Scientist: The target is sarcosine oxidase subunit gamma from Ruegeria: MFDLQKTPACGNTLPARFGDCRATEAEARHITSLAPRNGQRQALSDALREDFGFGLPERGAVHAANGGFVCPFGHAHYLMVSDRSVEQLASFAHMTDQSSAWVTVELVGTSATEILARLAPVDLNPGAFPVNSILQTEVARIHAILIRFGLMEFRIMAPRSMAKSLAREVTRAARNVESRRNVHA

The starting nanobody, numbered sequentially along its chain, is: QVQLAESGGGLVQAGGSLRLSCAASGRTDGIYAMGWFRQAPGKERDFVAGIRGGEGNTYYADSVKGRFTITRDNYKNTLYLQMDSLKPEDTAVYYCKGEVFSDGTGDDYDVWGQGTLVTVSS

Here is the predicted structure of the unmutated complex.
Amino acid sequence: MFDLQKTPACGNTLPARFGDCRATEAEARHITSLAPRNGQRQALSDALREDFGFGLPERGAVHAANGGFVCPFGHAHYLMVSDRSVEQLASFAHMTDQSSAWVTVELVGTSATEILARLAPVDLNPGAFPVNSILQTEVARIHAILIRFGLMEFRIMAPRSMAKSLAREVTRAARNVESRRNVHA
Amino acid sequence: QVQLAESGGGLVQAGGSLRLSCAASGRTDGIYAMGWFRQAPGKERDFVAGIRGGEGNTYYADSVKGRFTITRDNYKNTLYLQMDSLKPEDTAVYYCKGEVFSDGTGDDYDVWGQGTLVTVSS
């Protein structure tokens, strides 16, 4: 039995650089859906803070530290991304491993908002979409989780089955923005 | 532009500890990644530890894992390197590096501090 694990979901389309912007497929990580057990939301939040450096966020926010993060995911559910196992949280939450369900594309650079503006129907002004915020929206007509970690720093989480389509559309948008900048430069 | 200033170097006996600081000033909102490098006399500049992105992913050279800890204070725009269980092999000039997004038509760039000397005596 040959094991073909660790094949990048985006194929050979990423990583890619377009002037002052970079698009990459993030490394595979532990991705876990967390549903707090009845009455255990605060205890879960406290355990997360102690073990990972962040508690549960309010709606629209992402909390991040130490290379991991947690964001709202559906009603009364959360999605957690980490470098390590979260088994110690099992007493506080129902957990579902989703590590194979998602691809994450990192988009960073001064052109990042301009690229996303071509792909998503979202007001990307920092006042409307602040740092450490999350939106569930379409990106290139793919239902995705969009996270802003910095003024020029985004994560696009999408179903893994859509990874090649997402990578192609991000790349196309980035080339269009780079082409426009080269004319004005 | 971004400027980096290291401090905290000095002479310490093997087994001891030092904490290095790297203060960033200027257009610090463009900094995406920061890290520490070191250069012993006659050697190439080698990666030591780095921190990248909003989630604060940390990376360490194998030679320092478990002994060195990198942290970042975003309010003070300061990068720290806590160095414990120091060995004579850790003797080097330690440099802070920043990776900075451009703010206009220019390219992204790297910025380096002037370095701080760490000497570990046996």
């Amino acid at each position: 039995m040959f094991d073909l694990q660790k094949t990048p979901a985006c194929g050979n389309t990423l990583p890619a650089r377009f002037g002052d912007c970079r698009a990459t497929e993030a490394e595979a990580r532990h991705i876990t859906s967390l549903a707090p057990r009845n009455g255990q939301r605060q205890a879960l939040s406290d355990a997360l803070r102690e073990d990972f450096g962040f508690g549960l966020p309010e709606r629209g926010a992402v909390h991040a530290a130490n290379g991991g993060f947690v964001c709202p995911f559906g009603h009364a559910h959360y999605l957690m991304v980490s470098d390590r196992s979260v088994e110690q949280l099992a007493s506080f939450a129902h957990m579902t491993d989703q590590s194979s369900a998602w691809v994450t594309v990192e988009l960073v650079g001064t052109s990042a908002t301009e690229i996303l503006a071509r792909l998503a129907p979202v007001d990307l002004n920092p006042g409307a979409f602040p740092v450490n915020s999350i939106l569930q929206t379409e990106v290139a007509r793919i239902h995705a989780i969009l996270i802003r970690f910095g003024l020029m720093e985004f994560r696009i989480m999408a179903p893994r089955s859509m990874a090649k389509s997402l990578a192609r559309e991000v790349t196309r948008a980035a080339r269009n923005v780079e082409s426009r900048r080269n004319v004005h430069a | 532009q971004v400027q980096l200033a290291e401090s905290g170097g000095g002479l310490v006996q093997a087994g001891g500890s030092l904490r290095l600081s790297c203060a960033a000033s200027g257009r610090t909102d463009g900094i995406y990644a920061m890290g520490w490098f070191r250069q012993a006399p006659g050697k190439e500049r080698d990666f030591v530890a780095g921190i990248r992105g909003g989630e604060g992913n940390t990376y360490y050279a194998d030679s320092v894992k478990g002994r060195f800890t990198i942290t970042r204070d975003n309010y003070k725009n300061t990068l720290y390197l806590q160095m414990d269980s120091l060995k004579p092999e850790d003797t080097a000039v330690y440099y802070c590096k920043g990776e900075v997004f451009s703010d206009g038509t220019g390219d992204d760039y790297d910025v380096w501090g002037q370095g701080t000397l760490v000497t570990v005596s046996s």

Every structure and change in binding here is computed rather than measured.

In the binder's CDR2, G56 makes a backbone-to-backbone hydrogen bond with target G67. Would you expect G56L to destabilise the complex?

Colleague: Yes, the complex is likely destabilised, and the variant has no reliable placement. This close backbone pairing may need glycine's flexibility or small size.

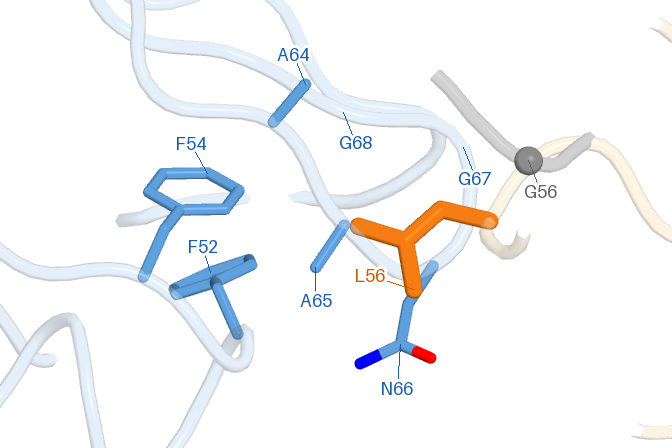
G56L laid onto the parent's pose near target N66, G67 and G68, with the old side chain gray, the new one orange and target residues blue. In every panel, a dashed line is a polar contact in that particular model; the text goes by what most predictions agree on, which may be fewer bonds.

Scientist: G104 in CDR3 only grazes target D20. Classify the predicted effect of G104Y on affinity: enhancing, neutral or detrimental?

Colleague: Neutral, so the parent stays. Tyrosine also just grazes D20, apparently finding little surface to cover.

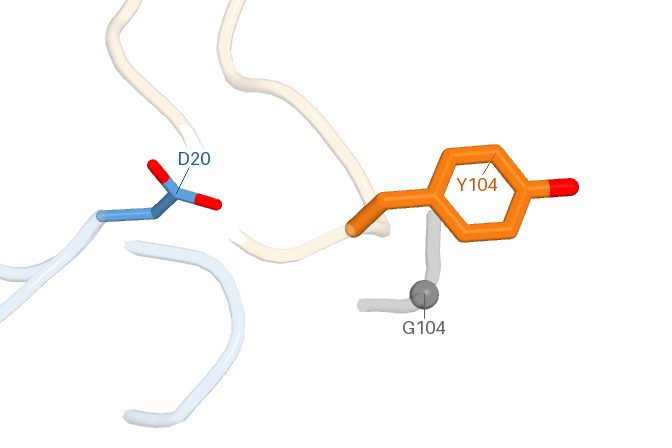
G104Y beside target D20.

Scientist: Binder R52 in CDR2 forms a salt bridge with target E106 but lies near the target's positive R22 and R155. Tell me plainly whether R52K helps or harms predicted binding.

Colleague: Neither, really, and we keep arginine. Lysine holds no lasting contact, so perhaps losing the bridge and easing the repulsion cancel out.

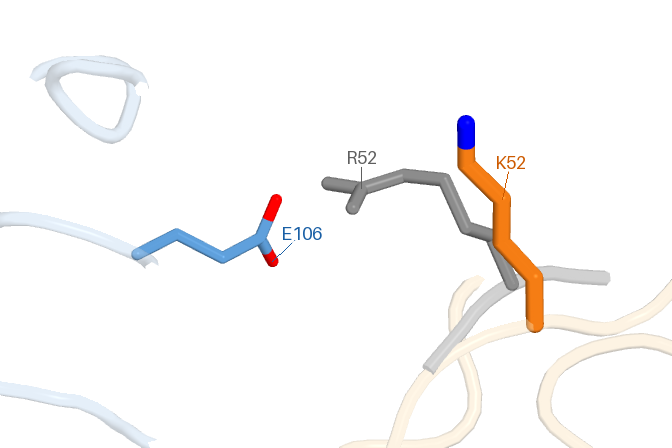
R52K with target E106.

Scientist: G53 in CDR2 brushes target E153. Is G53A a predicted gain in affinity?

Colleague: No, modelled affinity falls and the pose becomes uncertain. So light a contact doesn't explain that, but the loop may need a backbone shape that favors glycine.

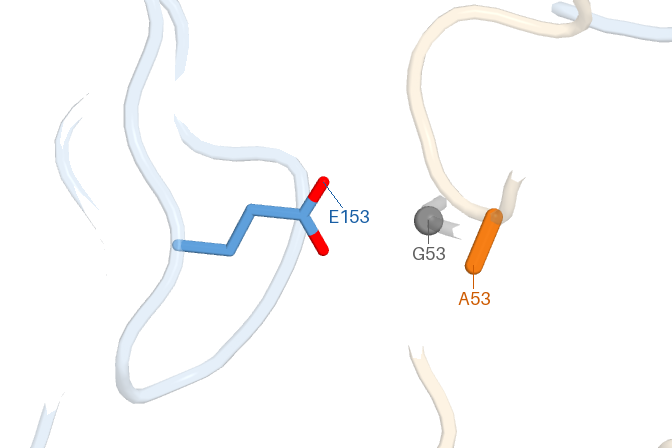
G53A near target E153.

Scientist: E55 in CDR2 pairs its backbone with target N66 and G67, rests against G67 and F149, and forms a salt bridge with R155 despite nearby E153. D108 in CDR3 bridges to target R17. Should E55H/D108N destabilise the complex?

Colleague: Yes, it likely does, leaving no dependable pose. Both mutations remove a negative partner for a target arginine, though either could be responsible.

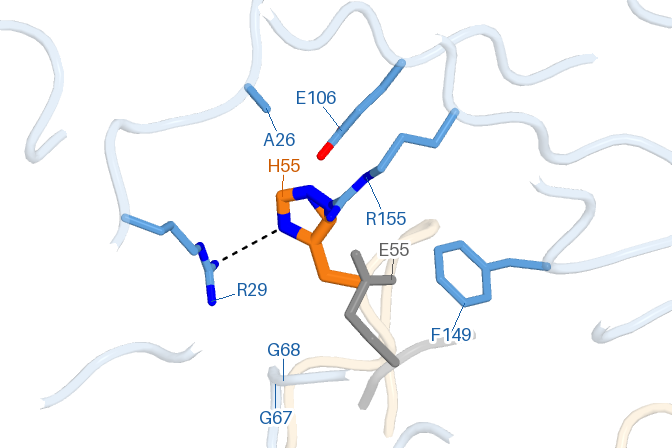
E55H from E55H/D108N, with target G67, F149 and R155.

Scientist: Back to binder G53, at the edge of target E153. How would you classify G53K?

Colleague: Detrimental in the prediction, with no settled placement. Lysine could in principle attract E153, but alanine also loses here, suggesting that the loop tolerates side chains poorly at this position.

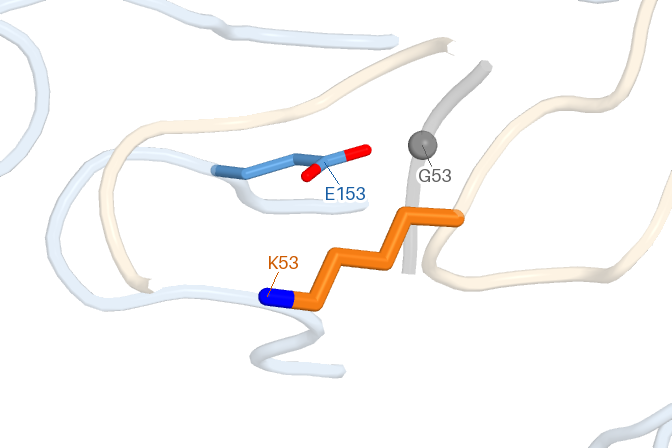
G53K near target E153.

Scientist: Next along CDR2, G54 hydrogen-bonds to target E153 through its backbone. Does G54N help or harm?

Colleague: It harms predicted binding, and the docking is unclear. Asparagine may be too large or too polar for this spot.

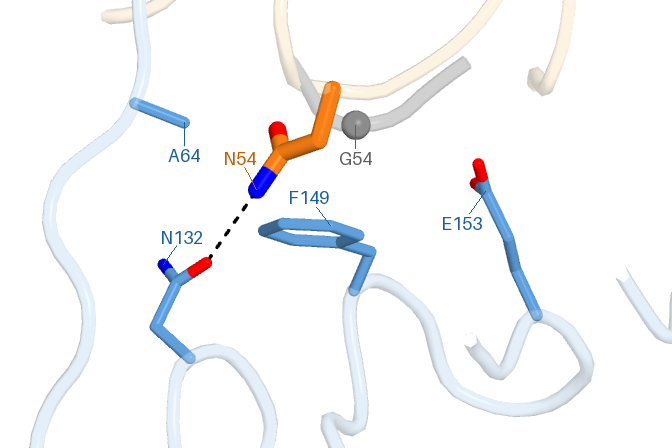
G54N among target A64, F149 and E153.

Scientist: G54Y/N57Q changes that same E153-bonded glycine along with CDR2's N57, which hydrogen-bonds to target R29. Is affinity expected to rise?

Colleague: No, it is expected to drop, and no convincing pose emerges. Tyrosine might crowd the backbone bond, but I can't separate its effect from glutamine's.

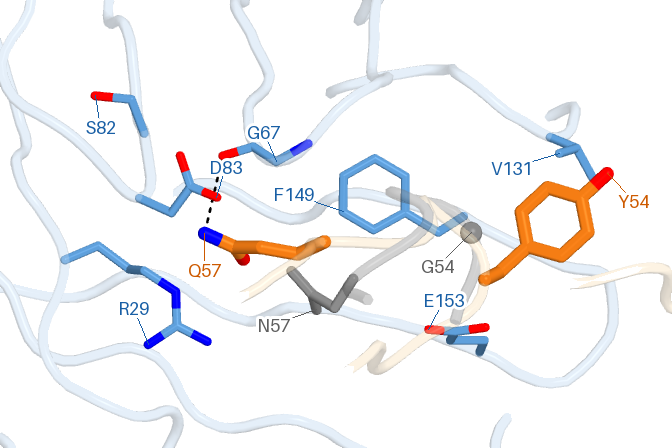
G54Y/N57Q with target R29, F149 and E153.

Scientist: E55Y/G56A replaces both binder residues that pair with the backbone around target G67, including the partner of R155. Would you expect destabilisation?

Colleague: Yes, the complex is likely weaker, and its arrangement is uncertain. Losing the charge or stiffening the loop could each account for it.

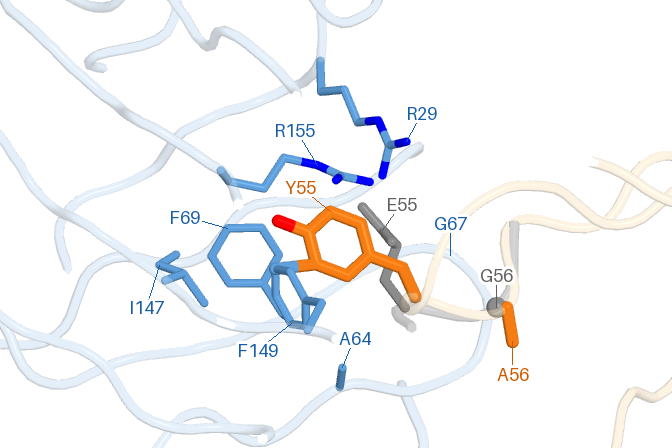
E55Y/G56A with target G67, F149 and R155.

Scientist: Y32 in CDR1 hydrogen-bonds to target E106 and lies against V108 and E153. F101 in CDR3 covers target V108, G109 and M152. Is Y32E/F101W enhancing, neutral or detrimental?

Colleague: Detrimental, as modelled, with no trustworthy pose. Glutamate could repel the two target acids, or tryptophan could overfill its patch.

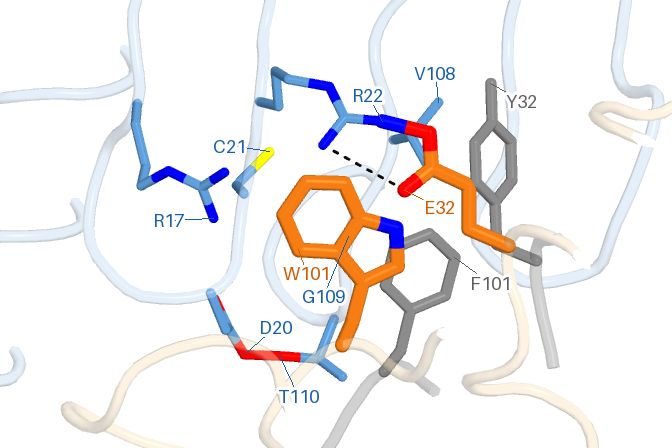
Y32E/F101W near target R22, V108 and G109.

Scientist: Binder G56 pairs with target G67, while D103 in CDR3 hardly reaches target T110. Plainly, does G56S/D103E help or harm?

Colleague: It harms computed binding, and the variant can't be placed with confidence. Every replacement of G56 so far accompanies a loss, so I suspect serine, though it isn't isolated here.

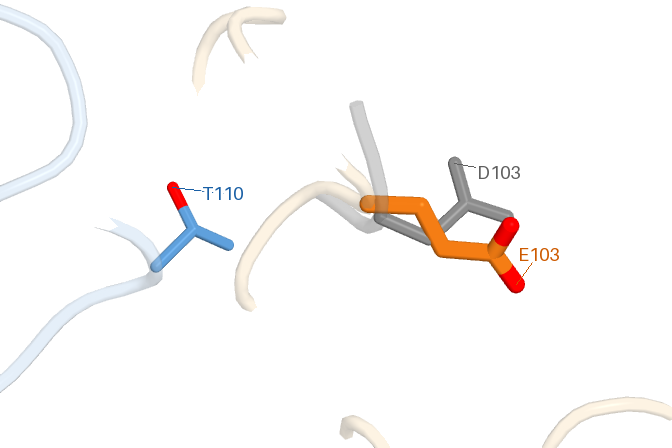
D103E from G56S/D103E, laid onto the parent's pose near target T110.

Scientist: R27 in CDR1 skims target M152. Does R27Y gain affinity?

Colleague: No, predicted affinity is about unchanged, so it isn't kept. Tyrosine skims M152 too, suggesting a peripheral position.

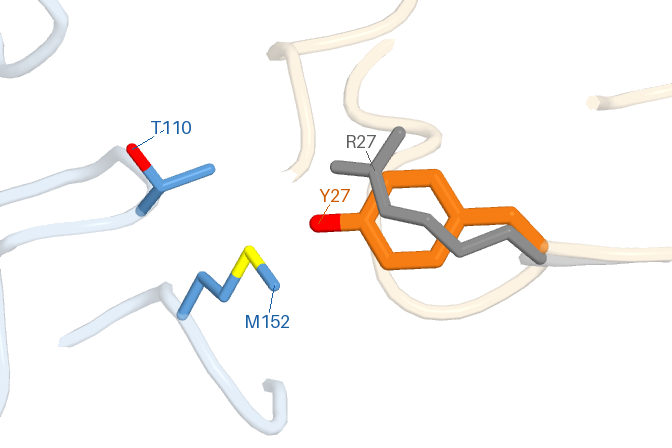
R27Y near target T110 and M152, with the parent laid onto the variant's pose.

Scientist: Binder Y32 and R52 both bond to target E106, and Y32 also touches V108 and E153. Would Y32T/R52N destabilise the complex?

Colleague: Most likely, yes, and the pose is unresolved. Shortening both side chains may leave E106 without a partner and V108 less covered. Our parent is still the starting design.

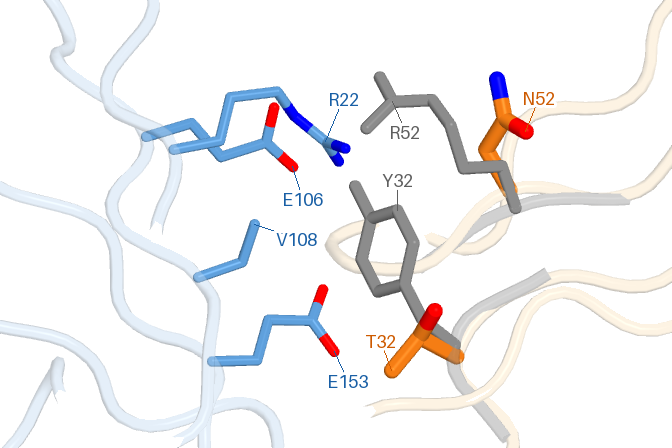
Y32T/R52N laid onto the parent's pose by target R22, E106, V108 and E153.

Scientist: Binder N57 has that hydrogen bond to target R29. How do you classify N57W?

Colleague: Strongly enhancing in the prediction, and it becomes the parent. Tryptophan lies against target R29, G67, G68, V81, S82 and D83. Its broad ring probably buries surface that asparagine leaves open, outweighing the lost bond.

Binder E55 also adds a backbone bond to target G68 and trades packing against G67 for F69, although binder R52 now sits near the target's positive R29.

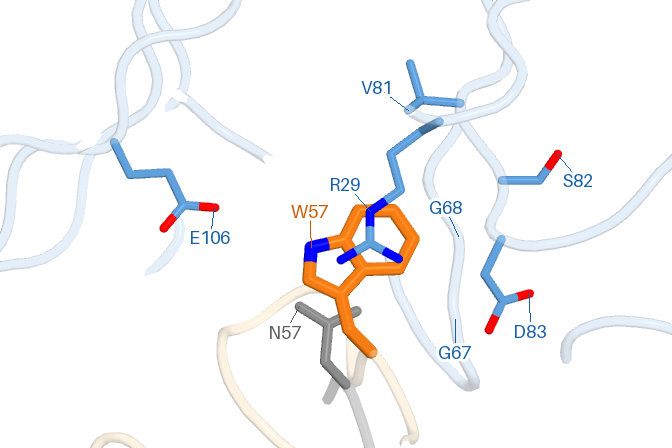
N57W among target R29, G67, G68, V81, S82 and D83.

Scientist: In this parent, G54 still bonds through its backbone to target E153. Does G54A help or harm?

Colleague: It helps predicted binding and is carried forward. Alanine keeps that bond and adds contact with target F149, while binder Y59 loses a hydrogen bond to target E27. A methyl group seems to fill a small hydrophobic space where asparagine or tyrosine may not fit, though those were tried without W57.

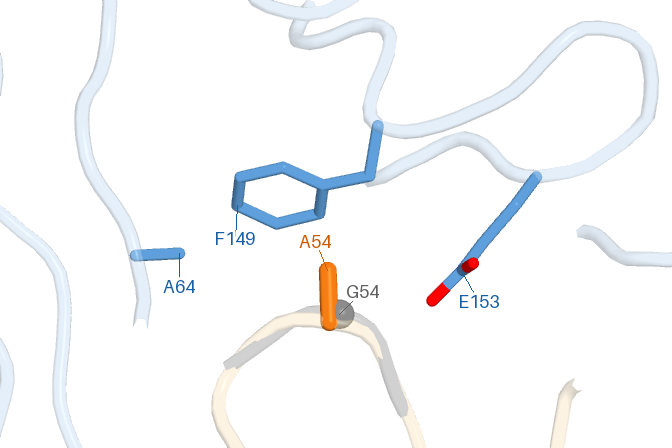
G54A beside target A64, F149 and E153.

Scientist: Binder Y32 now leans on target R22. Is Y32Q a gain in affinity?

Colleague: No, computed affinity stays about level, and tyrosine remains. Glutamine touches target V108 instead. Binder F101 gains target R22 but loses M152, Y59 regains its bond to E27, and binder D107 and D108 no longer crowd the target's negative D20. These shifts may balance out.

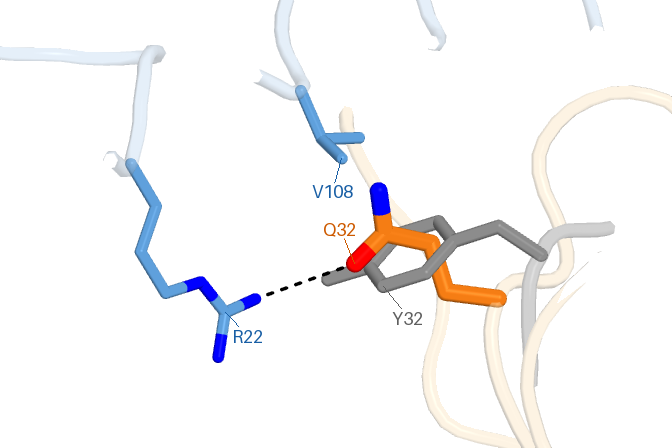
Y32Q with target R22 and V108.

Scientist: In CDR3, F101 covers target V108, G109 and M152, and D107 sits near the like-charged target D20. Would you expect F101I/D107Y to destabilise the complex?

Colleague: No, the complex is likely stabilised, and both mutations are kept. Isoleucine covers the same patch, tyrosine rests against D20, and binder S102 gains contact with target T110. Swapping repulsion for packing is a plausible reason, but neither mutation is tested alone.

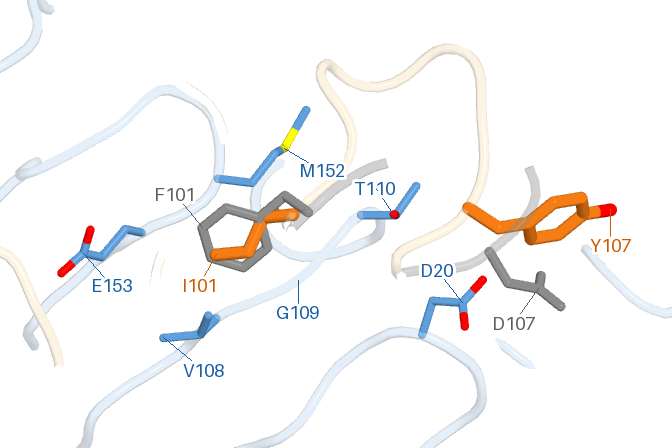
F101I/D107Y with target D20, V108, G109 and M152.

Scientist: Which design comes out best overall?

Colleague: The one carrying G54A/N57W/F101I/D107Y, which has a confidently modelled interface and is predicted to bind far better than the start: QVQLAESGGGLVQAGGSLRLSCAASGRTDGIYAMGWFRQAPGKERDFVAGIRGAEGWTYYADSVKGRFTITRDNYKNTLYLQMDSLKPEDTAVYYCKGEVISDGTGYDYDVWGQGTLVTVSS

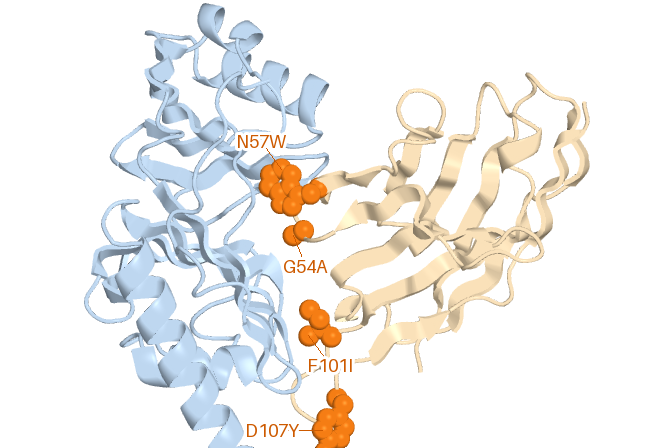
The final complex, with the target pale blue, the binder pale orange and side chains that differ from the start as orange spheres.

Scientist: So what does this target want from a binder?

Colleague: The predictions favor a CDR2 that pairs its backbone with target N66 through G68. That loop does best with a large aromatic at 57 spanning the R29 and V81 surface, alanine at 54 against F149, and glycines at 53 and 56. Glutamate at 55 bridges to target R155, though it is only ever replaced alongside another mutation.

In CDR3, they favor a hydrophobic residue at 101 over target V108 and M152, together with an uncharged aromatic at 107 beside D20. Binder E99 pairs with target R22, and binder D108 hydrogen-bonds to T110. Binder Y32 and R52 also contact the target, but tolerate glutamine and lysine respectively, while tyrosine at 27 or 104 adds little.

The predictions argue against side chains at 53 or 56, bulk at 54, shortening 32 and 52 together, and removing the acids at 55 and 108 together.